Designing a minibinder against Death on curing protein

The target is Death on curing protein from Micromonosporaceae.

Target sequence: MDLIDQHERDAAEHLAAHGLRVDAGCVPIVRDILIRETRHEADFYAGTGTVPGNTELMRICAVQLWHAGAVEDALLLSRARGTSMDATGAIDAELMLGAGVARTQEYVSALRTDEARQILDEIAWV

Starting binder sequence: RRRRRSGISNEEILREIIEILEEFFERHPQYRPQFDFRKLREVFRSAPDASPEELLRLLSERFGGDWRFLARLMKRILYA

This is the structural model for those sequences.
């Protein structure tokens, strides 16, 4: 209860400070936040961390990265989404597509990894 | 600003949660085997007149990390 309220407040503060369309110089900060919260969520479910990731903040970061439109961020967003049921529900698959469907499919297909195949499968549902 | 839905009963909230969960599990079947629908129904049955705040507390006691997902669904249903 208190944790959800705290996470919502922290996410709202981040959004108020940066908006949904962050400055280009702030995009690396958004990626760092997403990576940090993804690690917290993964560690929590693995039993090696005691505090779960802030999935509300992860969702805001996902929207910010969607607007920034860098095709490589599809990987970061897929990893974030895959950490838990809550993260999957919080981050819509459409948010991996900030560079557009065709460009994202081309980029991801060229990687030729199991991770890439899973992203392509998720995108097919969009 | 979001608005709270008036007049929705806890039974209606549960029904909507179950519908959303079934849809979610169709798209993400890896999460279905871990989710205990019986436990969810027991929480609602045990406190049929509970406020949304009390329901969230009960869910937090029973569901571990998955209660956050349920809390998000409840808030979405209440503040459509």

Every structure here is predicted, and every verdict on binding is computed from those structures rather than measured.

Design 1. Problem: Can you tell me whether Q34M/E53K/D66G/R72V damages the binder's interface with the target? Solution: No, it is predicted to benefit binding, and this becomes the working design. K53 in helix 4 gains a salt bridge to target D5. With glycine at loop position 66, the backbones of binder G66, R68 and F69 form hydrogen bonds to target D86, perhaps because a repelling carboxylate is gone. V72 in helix 5 gives up arginine's bonds to target T55, E56 and D86 but escapes the like charge of target R59. Position 34 has no lasting contact either way. No single mutation can take the credit.

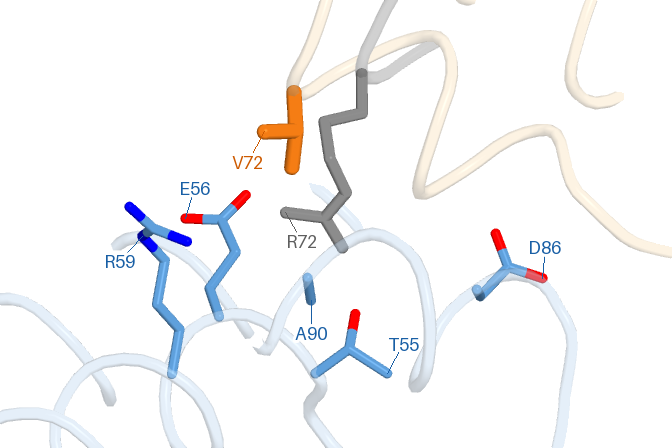
R72V beside target T55, E56, R59 and D86, with the old side chain gray, the new one orange and target residues blue. Dashes in these pictures mark polar contacts in a single prediction; the text counts only contacts that most of the models share.

Design 2. Problem: How does the R68I variant compare with the working design in affinity? Solution: It is predicted to fall far short. R68 in helix 5 forms salt bridges with target E41 and D86 and hydrogen bonds with target Y45 and the G53 backbone. Isoleucine's short, nonpolar side chain can make none of these, which probably explains why no reliable binding arrangement emerges.

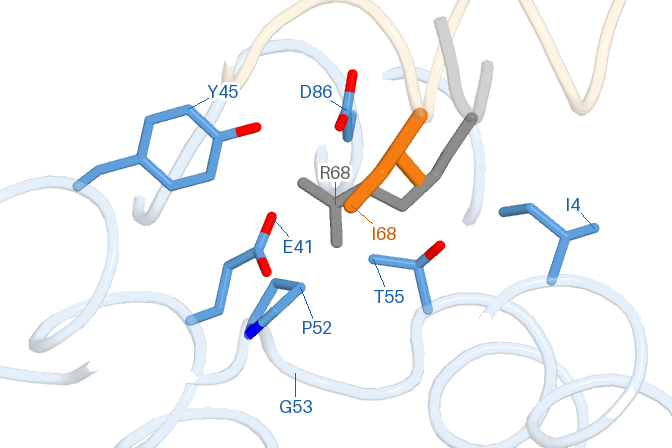
R68I among target E41, Y45, G53 and D86.

Design 3. Problem: Assume F25L/K53E/F69L/K75R is introduced. Is binding predicted to drop? Solution: Yes, steeply, and the binder's placement becomes uncertain. In the working design, F25 rests on target M85, F69 on target D86 and G89, and K53 and K75 pair with target D5 and E8. Leucines may fill those spaces poorly and E53 may repel D5, while R75 at least keeps its charge.

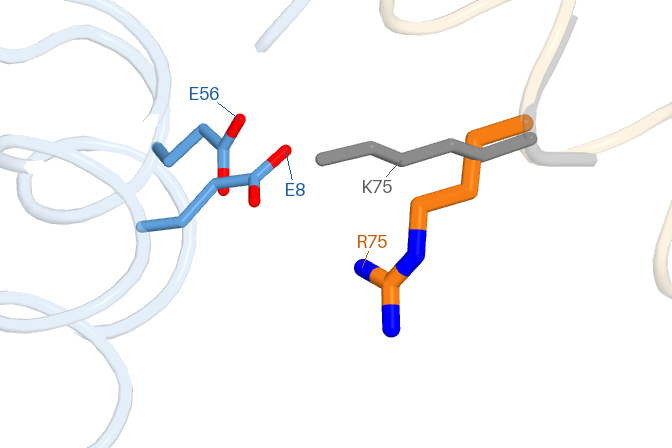
K75R overlaid on the earlier pose, near target E8 and E56.

Design 4. Problem: Does F24W/E26L/H28Y/R68Y give better affinity than the working design has? Solution: No, predicted affinity is much poorer. W24 keeps phenylalanine's contacts with target M85, T88 and G89, L26 has no lasting partner, and Y28 adds hydrogen bonds to target R81 and E122. Y68 bonds to target E56 but loses the salt bridges to target E41 and D86, a loss that plausibly outweighs the gains.

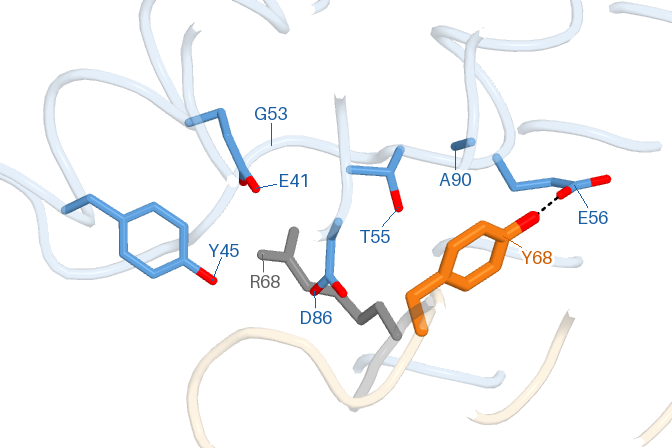
R68Y among target E41, Y45, E56 and D86.

Design 5. Problem: Could you say whether H28N/K53E/G66D/W67Y is a favourable change? Solution: No, it is computed to be strongly unfavourable. N28 only grazes target T88, and E53 loses the salt bridge to target D5. Y67 still lies against target I4, but binder positions 66, 67 and 68 lose their backbone bonds to target D86. Restoring acidic residues beside target aspartates is a likely cause.

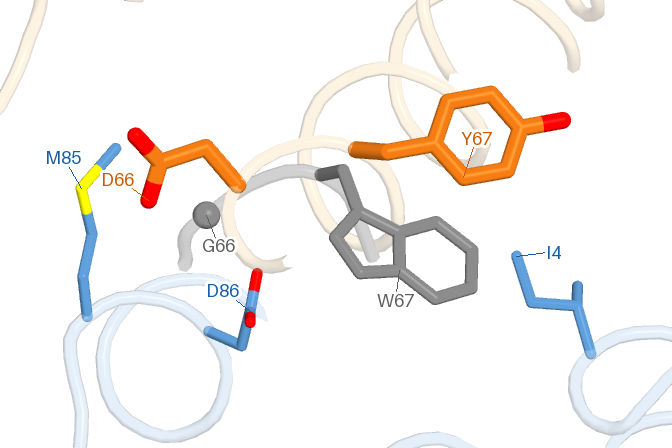
G66D/W67Y near target I4, M85 and D86.

Design 6. Problem: Does F35P/L56V/G66N/F69L cost us anything in binding? Solution: Yes, much of the predicted binding is lost, and no dependable complex results. Binder F35, L56 and F69 ordinarily touch target M85, M1 and G89, respectively. Smaller replacements may loosen that packing, while asparagine may crowd the loop against target D86.

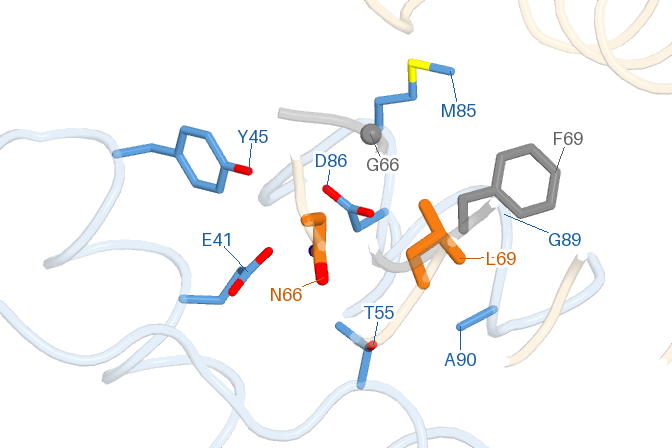
G66N/F69L overlaid on the earlier pose, near target M85, D86 and G89.

Design 7. Problem: Would you say F24Y/H28L/Y31T/G66M damages the interface? Solution: Yes, binding is expected to suffer badly, with no convincing fit. Y31 in helix 2 hydrogen-bonds to target T88 and the S84 backbone, and binder F24 and H28 also lean on T88. Threonine is probably too short to replace that tyrosine, and methionine adds bulk where the binder loop meets target D86.

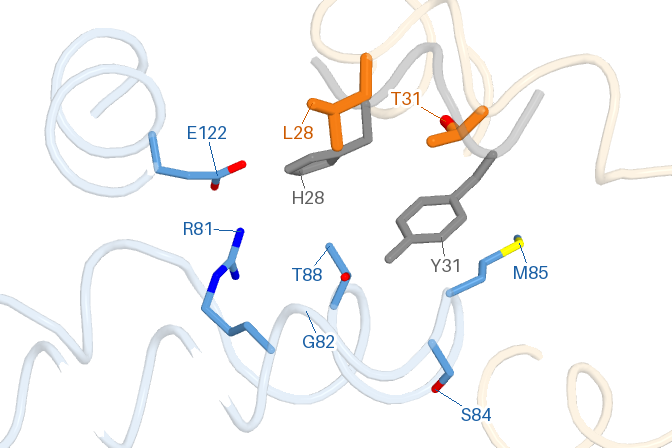
H28L/Y31T overlaid on the earlier pose, near target S84, M85 and T88.

Design 8. Problem: How does L56I/G66I/K75H measure up to the working design? Solution: It falls well short in predicted affinity, and its position is unresolved. Branched isoleucine may distort the backbone that G66 offers to target D86. Histidine, shorter and mostly neutral, is unlikely to keep K75's salt bridge from helix 5 to target E8. The effect of I56 near target M1 cannot be separated out.

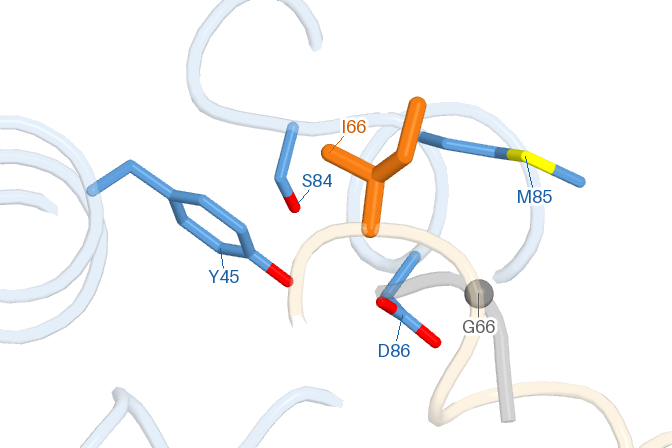
G66I overlaid on the earlier pose, near target Y45, M85 and D86.

Design 9. Problem: Suppose we introduce F24E/F25L/R27K/R57L. Is binding predicted to drop? Solution: Yes, sharply, leaving no trustworthy pose. In the working design's helix 1, F24 and F25 cover target M85 and R27 lies on target W125, while R57 in helix 4 merely brushes target M1. Replacing the rings with a carboxylate and a smaller leucine probably weakens the nonpolar cover over M85.

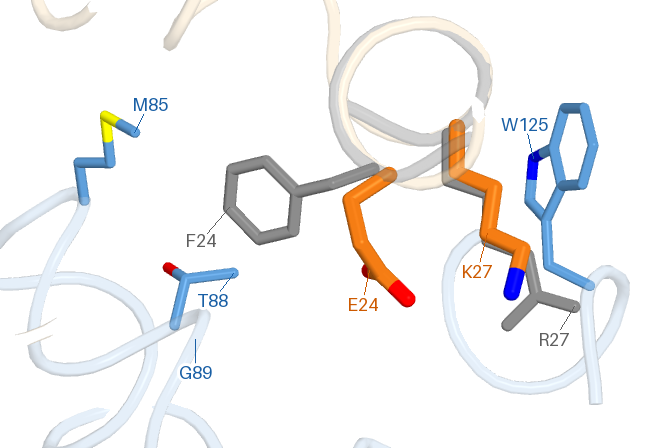
F24E/R27K overlaid on the earlier pose, near target M85, T88 and W125.

Design 10. Problem: Does F35E/S60G/G66P/R76Q improve on the working design's affinity? Solution: No, modelled affinity is far poorer and the docking is uncertain. Q76 removes a positive charge near target R59, which might help, and S60 has no stable contact to lose. However, E35 puts a charge where phenylalanine meets target M85, and proline restricts the backbone beside target D86. Either could be responsible.

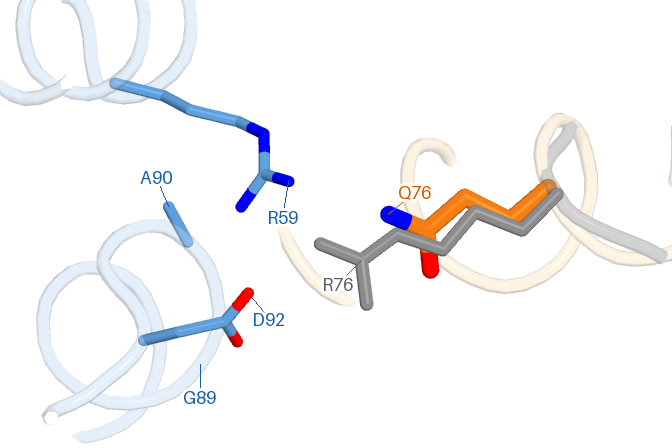
R76Q overlaid on the earlier pose, near target R59 and D92.

Design 11. Problem: Is L56M a favourable change for binding? Solution: It is predicted to be about neutral, so the working design keeps leucine. Both residues reach from helix 4 to target M1, suggesting that either nonpolar chain serves. Binder R68 loses its contact with target P52 at no evident cost.

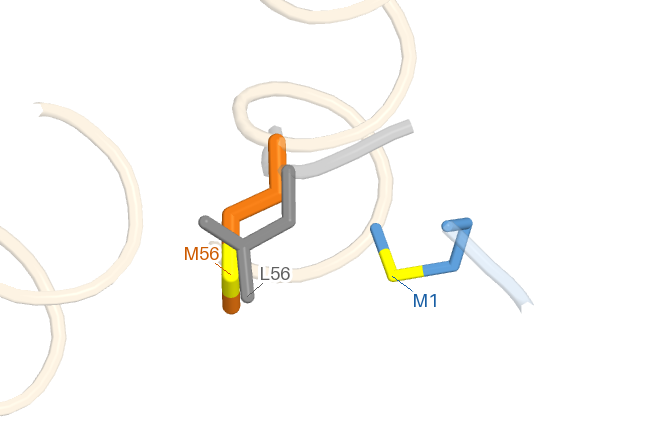
L56M beside target M1.

Design 12. Problem: Is there any cost to F24H/E26H/R57F? Solution: Yes, a large loss of predicted binding, with no reliable placement. Binder E26 and R57 only skim target W125 and M1, so suspicion falls on position 24. There, polar histidine may suit target M85, T88 and G89 less well than phenylalanine does.

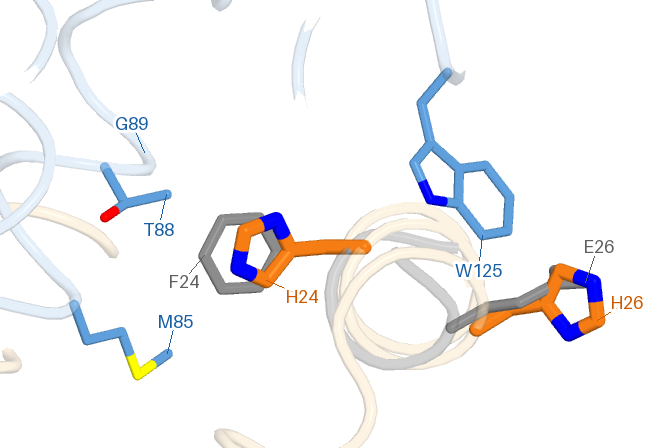
F24H/E26H overlaid on the earlier pose, near target M85, T88 and W125.

Design 13. Problem: Can you tell whether Y31R/R57W/K75H harms the interface? Solution: Yes, computed binding suffers greatly, and the new contacts cannot be trusted. Flexible arginine probably cannot reproduce Y31's fit against target S84, M85 and T88, and H75 again endangers the salt bridge to target E8. W57 adds bulk at a marginal contact.

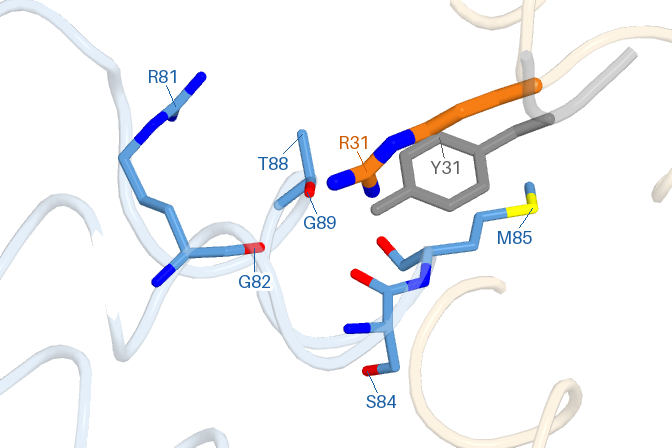
Y31R overlaid on the earlier pose, near target S84, M85 and T88.

Design 14. Problem: Where does F24R/E26K/Y31F stand relative to the working design? Solution: Its predicted affinity is far lower, without a well-defined complex. F31 keeps the ring but lacks the hydroxyl available for bonding to target S84 and T88, while R24 brings charge to nonpolar target M85. Both seem likelier causes than K26, at the fringe near target W125.

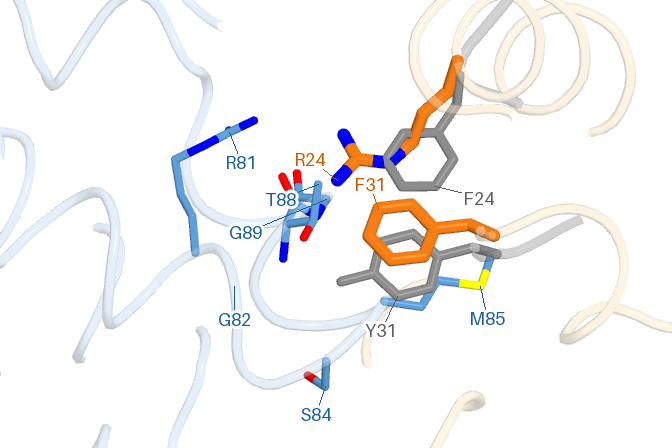
F24R/Y31F overlaid on the earlier pose, near target S84, M85 and T88.

Design 15. Problem: Assume we make F35Y/G66Y/K75F. Is binding expected to drop? Solution: Yes, it is predicted to drop a long way, and no clear pose remains. F75 cannot form a salt bridge with target E8, Y66 may obstruct the approach to target D86, and Y35 adds a hydroxyl at a nonpolar contact with target M85.

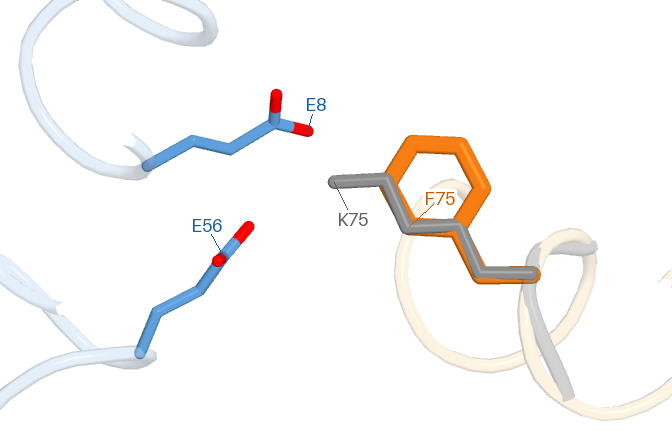
K75F overlaid on the earlier pose, near target E8 and E56.

Design 16. Problem: Does R68Y alone give better affinity than the working design has? Solution: No, predicted affinity is much poorer, and the binder cannot be placed with confidence. This isolates one mutation from design 4. Tyrosine, like isoleucine, fails to replace arginine, suggesting that the site between target E41 and D86 needs positive charge and reach more than bulk.

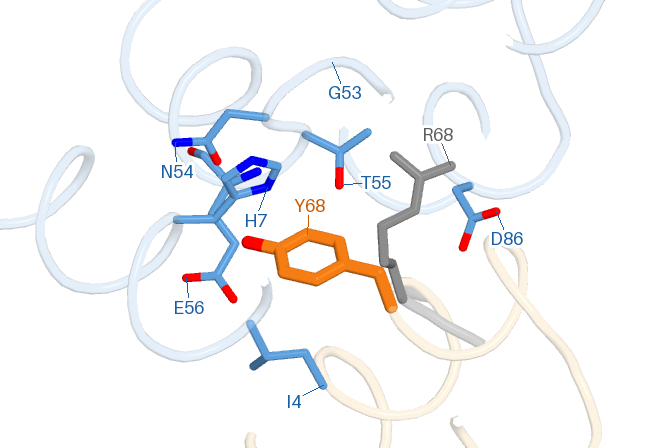
R68Y overlaid on the earlier pose, near target G53, E56 and D86.

Design 17. Problem: Would you call H28M/Y31K/F35L/G64Y favourable? Solution: No, it is predicted to be very unfavourable, with no secure fit. The first three mutations strip rings from the binder surface facing target S84, M85 and T88, which probably undoes its packing. Y64 also enlarges a loop residue that only just reaches target Y45.

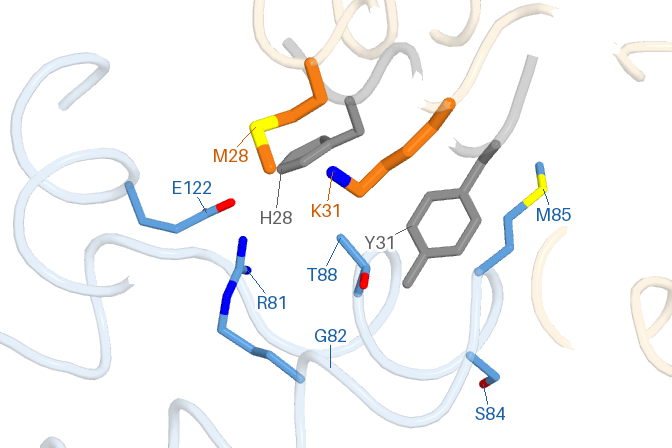
H28M/Y31K overlaid on the earlier pose, near target S84, M85 and T88.

Design 18. Problem: Does W67V cost us any binding? Solution: No, it gains predicted binding and becomes the working design. At the start of helix 5, valine gives up tryptophan's packing against target I4 but keeps the backbone bond to target D86. The contacts do not explain the gain, though they suggest the large ring is dispensable.

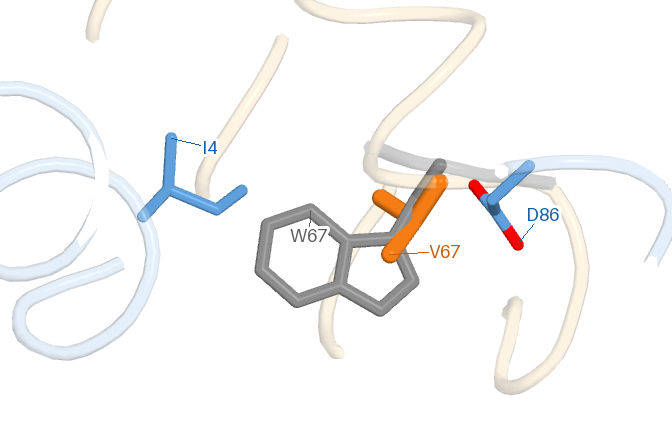
W67V near target I4 and D86.

Design 19. Problem: Can you tell me whether H28N/L56I/V72R damages the interface? Solution: No, it is predicted to benefit binding, and all three mutations are kept. N28 and I56 give up firm packing on target T88 and M1. R72 forms a salt bridge with target E56 and lies against target A90, which may outweigh those losses and its nearness to the positive target R59. Its return hints that design 1 improves despite R72V, although neither design isolates that position.

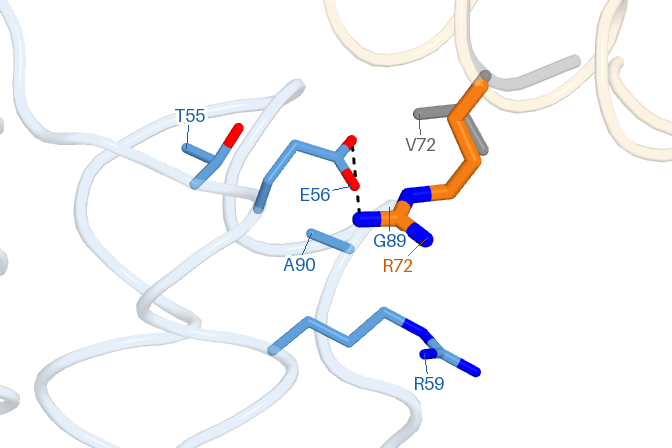
V72R among target E56, R59 and A90.

Design 19 is the best overall, with predicted binding far better than the start and a confidently modelled interface. Its net mutations are H28N/Q34M/E53K/L56I/D66G/W67V.

Final binder sequence: RRRRRSGISNEEILREIIEILEEFFERNPQYRPMFDFRKLREVFRSAPDASPKELIRLLSERFGGGVRFLARLMKRILYA

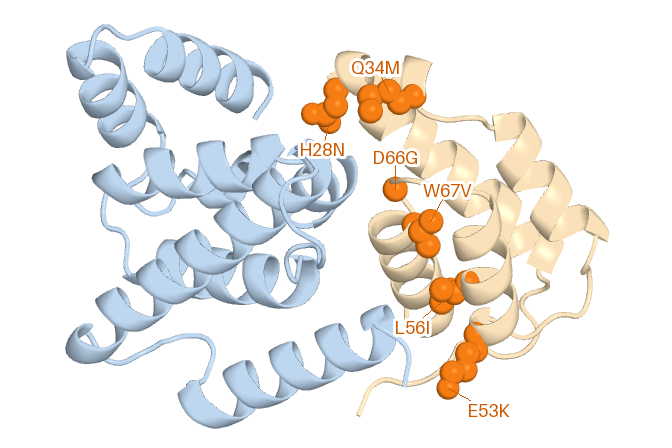
The whole final complex, with the target pale blue, the binder pale orange and side chains that differ from the start as orange spheres.

What, then, does this target want from a binder? The predictions favour positive side chains facing its acidic residues. The clearest case is R68, between target E41 and D86, where isoleucine or tyrosine alone is very costly. Binder K53, R72 and K75 pair with target D5, E56 and E8, although their support comes only from combined mutations.

The predictions also favour a binder backbone that bonds to target D86 across positions 66 to 69, with glycine at 66, valine rather than tryptophan at 67, and F69 against target G89. Aromatic F24, F25, Y31 and F35 gather around target M85, with Y31 adding hydrogen bonds to target S84 and T88. Positions 28 and 56 appear more forgiving. The changes to avoid are removing the positive charge at 68 or 75, returning acids to 53 or 66, enlarging G66, and putting charged or smaller residues into the aromatic cluster, bearing in mind that only those at 68 are tested alone.